# A minibinder against a Rhizobium GFA family protein

The target was a GFA family protein from Rhizobium.

Target sequence: MTTATFSGGCQCGAVRYRAERIPSNAHICHCRMCQKAAGNYFMPLGSVNELQLTITRGAPTWFKSSEVVERGFCAKCGTPLFYKTIGSKTTEIVLGALDRPDLVKPAWQSDIYAHMPWFDELPNLRAPESGDATEEEHSRYQAIRVTNHQHPDHDTQAWPPEKTT

Starting binder sequence: MTPKERKITEQALQASFDAQAFLMNYHQDKKNSGKPLSKKEAKTNQDMRDALQALAKALKELLA

Computed backbone of the complex, before any changes:
Amino acid sequence: MTTATFSGGCQCGAVRYRAERIPSNAHICHCRMCQKAAGNYFMPLGSVNELQLTITRGAPTWFKSSEVVERGFCAKCGTPLFYKTIGSKTTEIVLGALDRPDLVKPAWQSDIYAHMPWFDELPNLRAPESGDATEEEHSRYQAIRVTNHQHPDHDTQAWPPEKTT
Amino acid sequence: MTPKERKITEQALQASFDAQAFLMNYHQDKKNSGKPLSKKEAKTNQDMRDALQALAKALKELLA
Repeated sequence: MTTATFSGGCQCGAVRYRAERIPSNAHICHCRMCQKAAGNYFMPLGSVNELQLTITRGAPTWFKSSEVVERGFCAKCGTPLFYKTIGSKTTEIVLGALDRPDLVKPAWQSDIYAHMPWFDELPNLRAPESGDATEEEHSRYQAIRVTNHQHPDHDTQAWPPEKTT
Repeated sequence: MTPKERKITEQALQASFDAQAFLMNYHQDKKNSGKPLSKKEAKTNQDMRDALQALAKALKELLA
């Protein structure tokens, strides 16, 4: 048997978790509530048994989205992390917050009636050539990379790194 | 608990989770294909998942 684990968390690293199994039933949801919760045109979700999902740092803050659903997020940086039907034995994790979201491909989509009317055109949007960046753009990209406060895409023993005094 | 007993218990726990994941995916795949389970079949699916969850809880207690 494989003992693969799937870690993830919020952008700032204050809330982290581990799933002991690849999320099941991976899909994207187009419903209006998921769009609002994610600040996005959809929300990618996958199911993890509550016994296989461990919070490894901090704790999420929960918003009671309806009488039957609560949504977990990081109160410090806002990253949406969880969706849970109250009483369910599984928790939906927001797949974009995984350290390796590329490993969990959605297999279907729900609530098509609410998808953005231009959603299918997103892959065809114009993109600048990577080799055409100006010197100023290069400097800005470097400043972002050097000074960002994003937690790395793997577990850490402590975060942010301890300051030397 | 002996190392052998621990290994067997861990394997049983994993099998319970695998069966639960299969049952969940089976139910969803039927809905997605336009051939949803009947109310009785969906209840049976859920009852089996609940029993497997109770088994998983017991096995985790042994491993604690």

Every structure and outcome described here was computed, and none was measured.

## The two binder helices

The first mutant combined N32E on helix 1 with Q53H on helix 2, and it ranked worse than the starting design. E32 kept the asparagine's packing against target W108 and added a hydrogen bond to it. H53 still lay against target L51 and K89, but traded the glutamine's hydrogen bond to target N49 for bonding and packing with target E50. Binder N25 also lost its hydrogen bond to the backbone of target N25. The new bonds apparently did not make up for the old ones, though neither mutation could be blamed alone. The starting design remained the running best.

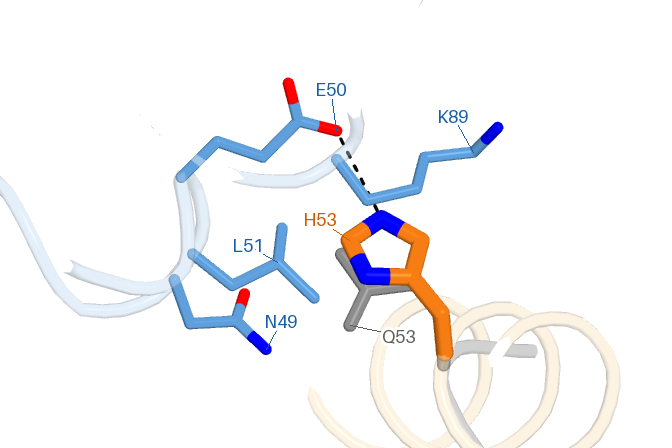
Q53H beside target N49, E50, L51 and K89, with the old side chain in gray, the new one in orange and the target's residues in blue. These views use one predicted model apiece and draw its polar contacts as dashes; a bond that most other predictions lack is treated as absent in the text.

A21E, on helix 1, scored above the starting design and became the running best. The small alanine had only grazed target R21 and S24, whereas the glutamate formed a salt bridge with the arginine and rested against the serine. Binder Q14 gained a hydrogen bond to target R21, and binder F17 began to pack against it. Binder M24 lost contact with target T90, and binder N25 lost its bond to the target backbone. Since binder D18 already paired with target R21, the gain probably came from surrounding that positive side chain more fully with suitable partners.

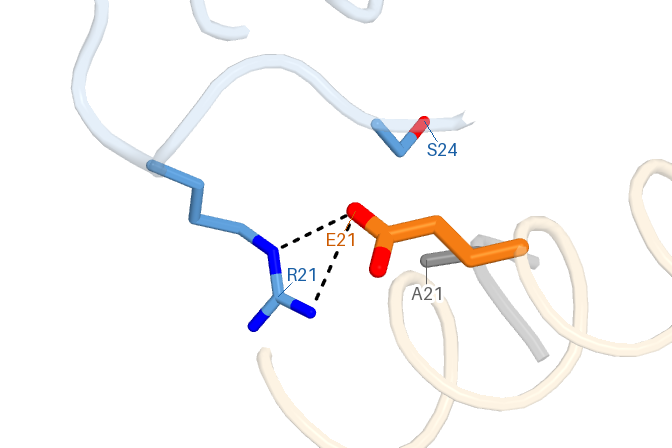
A21E with target R21 and S24.

With R49W on helix 2, the modelled interface improved, and the mutation was carried forward alongside A21E. The arginine had made no lasting contact with the target, but the tryptophan settled against target K89 and T90. Binder Q28 gained a hydrogen bond to target N25, while binder E21 stopped packing against target S24. A lysine carries its charge at the end of a hydrocarbon chain, and a broad indole ring plausibly suited that chain better than another positive residue did.

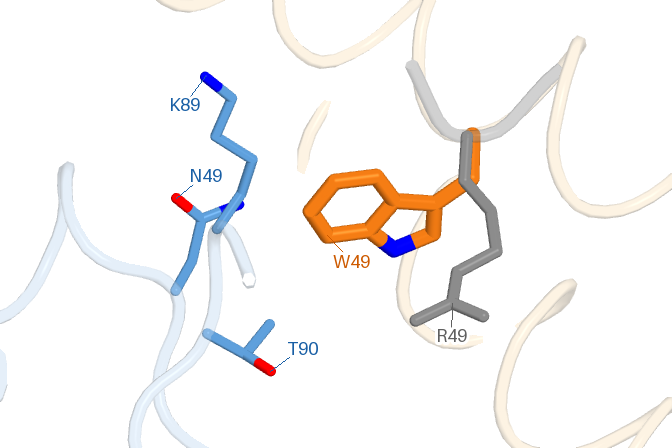
R49W with target N49, K89 and T90.

A56P, further along helix 2, came out far behind in the prediction and was dropped. The alanine had only brushed target L51, yet the mutant could not be placed on the target with confidence. Proline lacks the backbone amide hydrogen that a helix uses for bonding, so a distortion of helix 2 was a likelier cause than the loss of so light a contact.

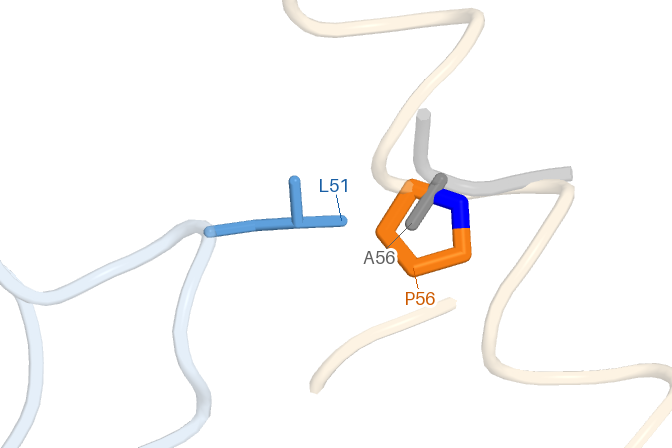
A56P near target L51, with the mutant laid onto the pose of the running best.

## The surfaces around target Q52 and K89

The next mutant paired F17Y with N32F, both on helix 1, and scored about level with the running best, which stayed in place. Binder F17 had packed against target R21, L51 and Q52, and the tyrosine kept R21 and Q52 but not L51. F32 lay against target W108, as the asparagine had, and binder M24 lost contact with target S47. Both aromatic replacements seemed to be tolerated, although a gain from one could have hidden a loss from the other.

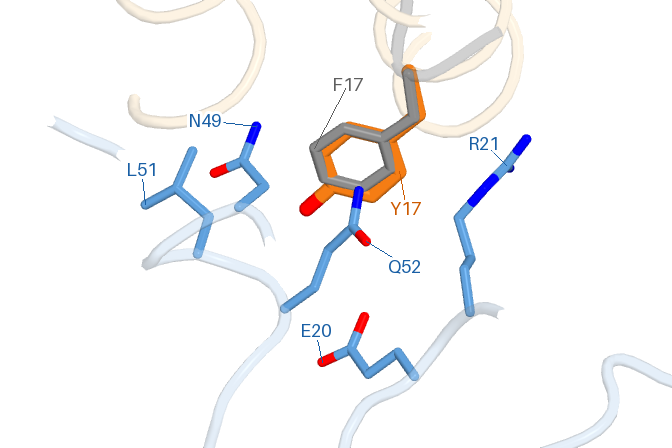
F17Y among target E20, R21, N49, L51 and Q52.

W49E was inferior to the running best by the score, so the tryptophan stayed. Where the ring had covered target K89 and T90, the glutamate scarcely reached K89. Binder E21 regained its packing against target S24, but binder Q28 lost its hydrogen bond to target N25, and binder K60 lost a salt bridge with target E20. An acid beside a lysine might have been expected to form a salt bridge, but none appeared, which suggested that this patch rewarded packing more than opposite charge.

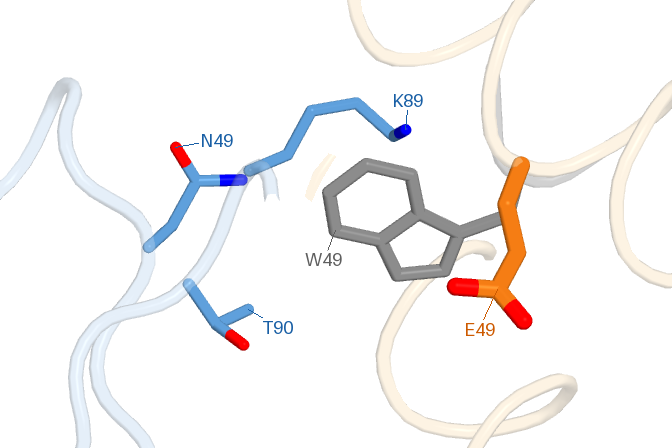
W49E with target N49, K89 and T90.

F17Q ranked far worse than the running best and was discarded. The phenyl ring had rested against target R21, L51 and Q52, whereas the glutamine mutant gave no reliable arrangement of the complex from which to read contacts. A flexible, polar amide was presumably a poor substitute for a flat, nonpolar surface spanning these residues.

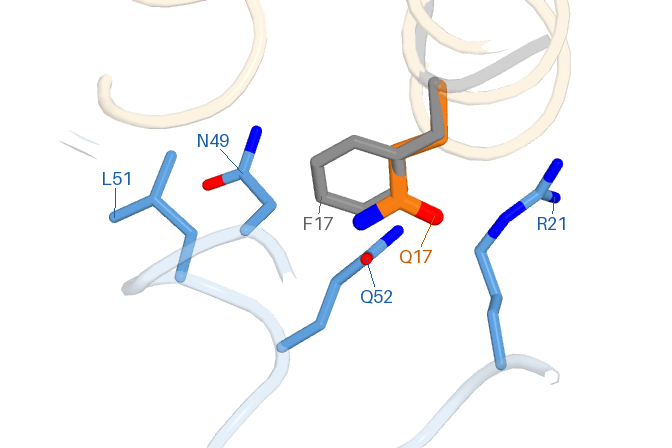
F17Q overlaid on the pose of the running best, with target R21, N49, L51 and Q52.

F17L, at the same position, scored below the running best and was not kept. The leucine packed against target Q52 and made a backbone hydrogen bond with target R21, but lacked the ring's packing against R21 and L51. Binder E21 gained a hydrogen bond to target S24, and binder M24 lost contact with target S47. The setback was smaller than with glutamine, suggesting that nonpolar character met part of the need here and that the breadth of a ring supplied the rest.

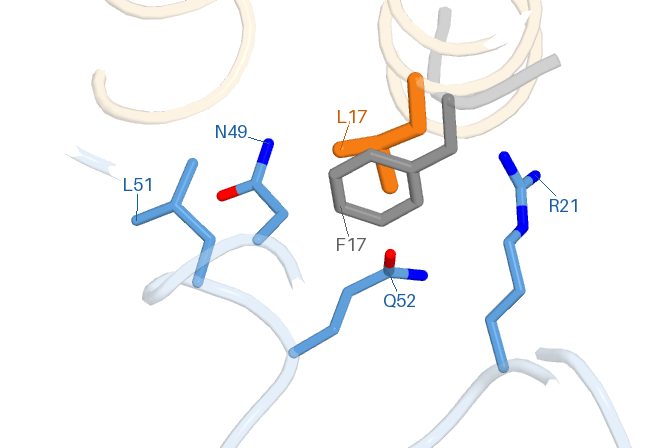
F17L with target R21, N49, L51 and Q52.

## Along helix 1

With Q28K, the modelled interface deteriorated sharply, and the running best was unchanged. The glutamine had hydrogen-bonded to target N25 and packed against both that residue and target W108, while the lysine made only glancing contact with N25. Other packing along the helix went too: binder F17 with target R21, binder M24 with target S47, and binder N32 with target W108. Binder Q14 did gain a backbone hydrogen bond with target R21. An amide can both donate and accept hydrogen bonds, whereas lysine's charged tip only donates, and the spread of losses suggested that the glutamine helped to seat the helix.

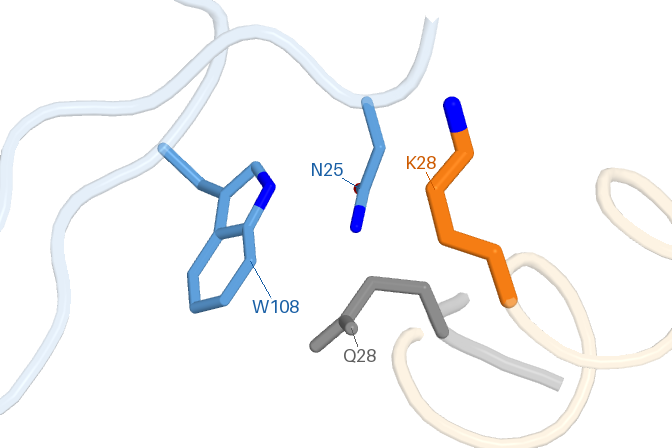
Q28K beside target N25 and W108.

E21Q scored far below the running best, so the glutamate was retained. That residue had formed a salt bridge with target R21, and with glutamine in its place the binder's position became uncertain. The two side chains are nearly alike in size and shape, which pointed to the negative charge as the main reason that A21E had helped. Charge did not fully explain the size of the drop, however, since the starting design had found a pose with alanine there.

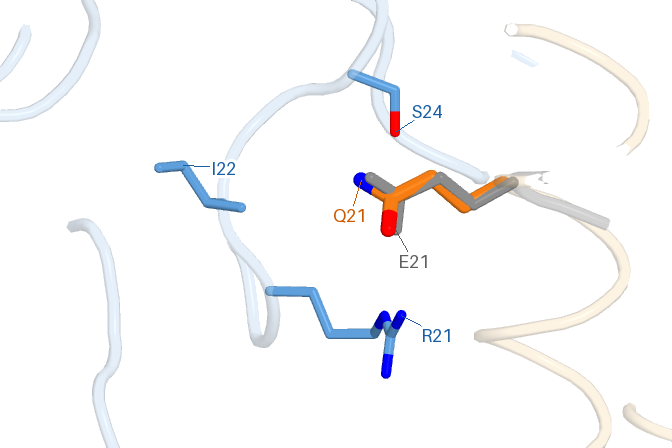
E21Q laid onto the pose of the running best, with target R21, I22 and S24.

P3E and S16A, made together on helix 1, came out ahead in the prediction, and both joined A21E and R49W in the running best. Neither position had a persistent contact with the target before or after, so the contacts did not explain the gain. Alanine favors a helix more than serine does, and glutamate near a helix's amino end can complement its dipole. A steadier helix was therefore one possible reason, but neither mutation was tested alone.

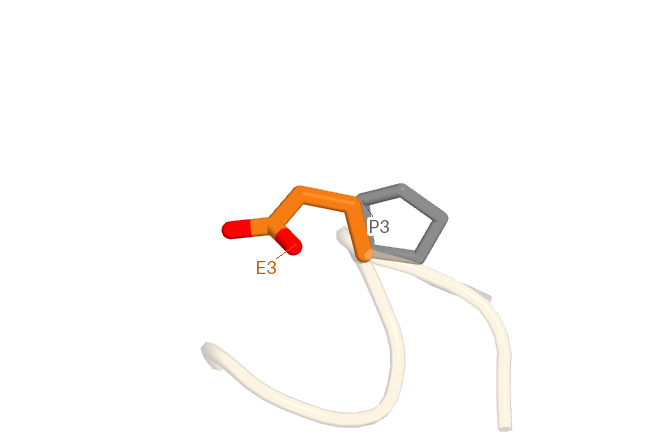
P3E on the binder, with no target residue close enough to be drawn.

## The helix face opposite target R21

The mutant carrying F17Y and D18W was far inferior by the score and was set aside. In the running best, binder F17 packed against target R21, L51 and Q52, and binder D18 formed a salt bridge with target R21. The mutant had no dependable placement on the target. Because F17Y had been tolerated in an earlier pairing, suspicion fell on D18W, which replaced a small acid with a bulky neutral ring, although no mutant isolated that change.

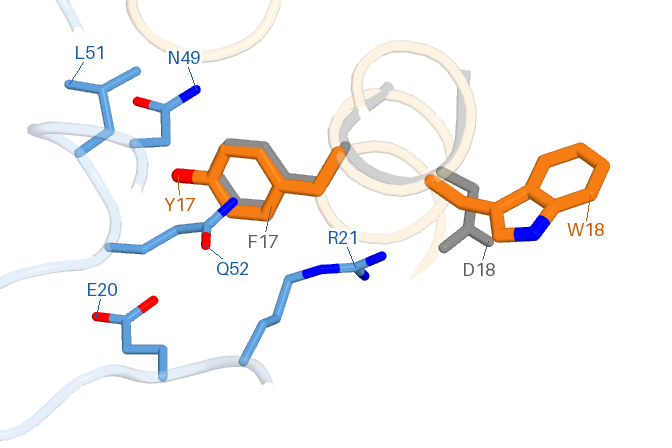
F17Y and D18W overlaid on the pose of the running best, with target E20, R21, N49, L51 and Q52.

Combining F17L with D18P gave a mutant that ranked far worse, leaving the running best as it was. The changes removed both the ring that lay against target R21, L51 and Q52 and the acid that paired with R21, and the prediction settled on no trustworthy complex. F17L alone had done less harm in an earlier background. The proline may have added to it by removing the charge, by disturbing helix 1, or both.

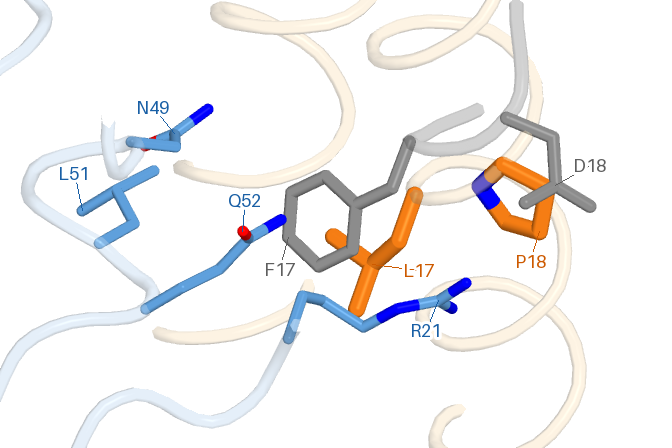
F17L and D18P with target R21, N49, L51 and Q52.

F17W came out roughly even with the running best and was not adopted. The tryptophan packed against target R21, L51 and Q52, just as the phenylalanine had, while binder K60 lost its packing against target L51. Taken with the tyrosine, leucine and glutamine mutants, this suggested that the site preferred an aromatic ring but had nothing extra to offer a larger one.

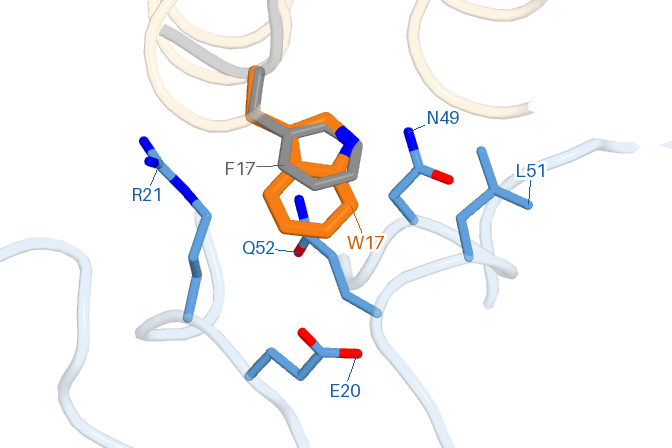
F17W among target E20, R21, N49, L51 and Q52.

## The patches at target K89 and W108

W49K fell far behind the running best in the prediction and was rejected. The tryptophan's packing against target K89 and T90 disappeared, and the lysine found no stable contact. Binder K57 and K60 both stopped packing against target L51, and binder Q28 lost its hydrogen bond to target N25, although binder F17 gained contact with target N49. Repulsion from target K89 could explain why lysine cost more than glutamate had, and would also fit the original arginine's failure to engage this patch.

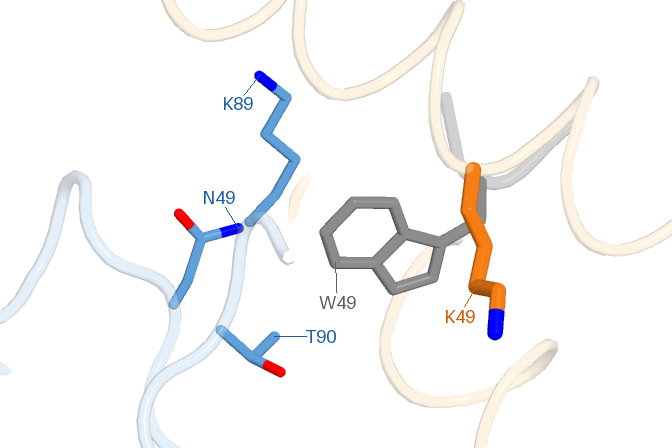
W49K with target N49, K89 and T90.

Q28F scored below the running best, and the glutamine stayed. The phenylalanine still packed against target N25, but its ring could not make the amide's hydrogen bond, and contact with target W108 was lost. The retained packing may have been why it suffered less than lysine at this position. Putting an aromatic residue near a target tryptophan was evidently not enough to bring the rings together.

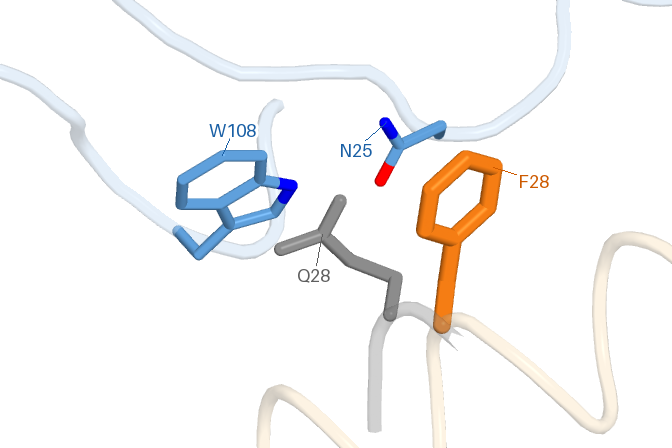
Q28F beside target N25 and W108.

## The whole interface

The best design overall carried P3E, S16A, A21E and R49W. It ranked far better than the starting design, and its interface was predicted with confidence.

Final binder sequence: MTEKERKITEQALQAAFDAQEFLMNYHQDKKNSGKPLSKKEAKTNQDMWDALQALAKALKELLA

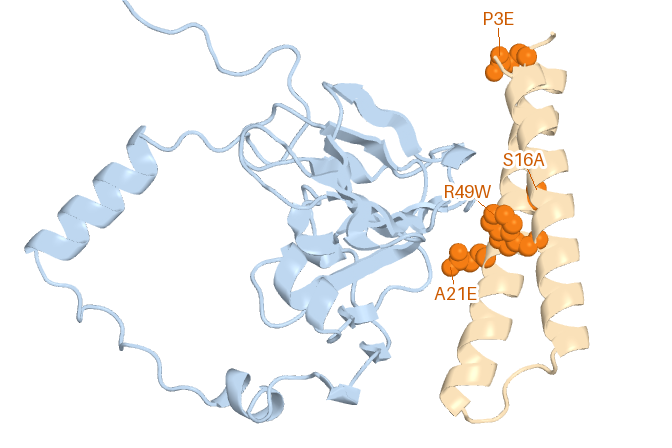
The final complex, with the target in pale blue, the binder in pale orange and the side chains that differ from the start as orange spheres.

On helix 1, the predictions favored an aromatic ring at binder position 17, lying against target R21, L51 and Q52, with phenylalanine being sufficient. They also favored acidic residues near target R21. Binder D18 formed a salt bridge with it, supported by a hydrogen bond from binder Q14, though D18 was only ever changed together with F17. Glutamate was the best residue tried at binder position 21, but in the final model it hydrogen-bonded to and packed against target S24, so its value may not have rested on a salt bridge alone. At binder position 28, glutamine was preferred, bonding to target N25 while also lying against target W108.

On helix 2, the predictions favored tryptophan at binder position 49, covering target K89 and T90. Binder Q53 hydrogen-bonded to target N49 and packed against target L51 and K89. Other contacts went untested by mutation: binder Q20 with target N49, binder M24 with target N25 and S47, binder K57 and K60 with target L51, and the salt bridge from binder K60 to target E20. Away from the interface, binder E3 and A16 were favored as a pair.

The changes to avoid, according to the predictions, were prolines within either helix, a nonaromatic residue at binder position 17, loss of the acids near target R21, lysine or phenylalanine at binder position 28, and a charged residue, especially a positive one, in place of binder W49.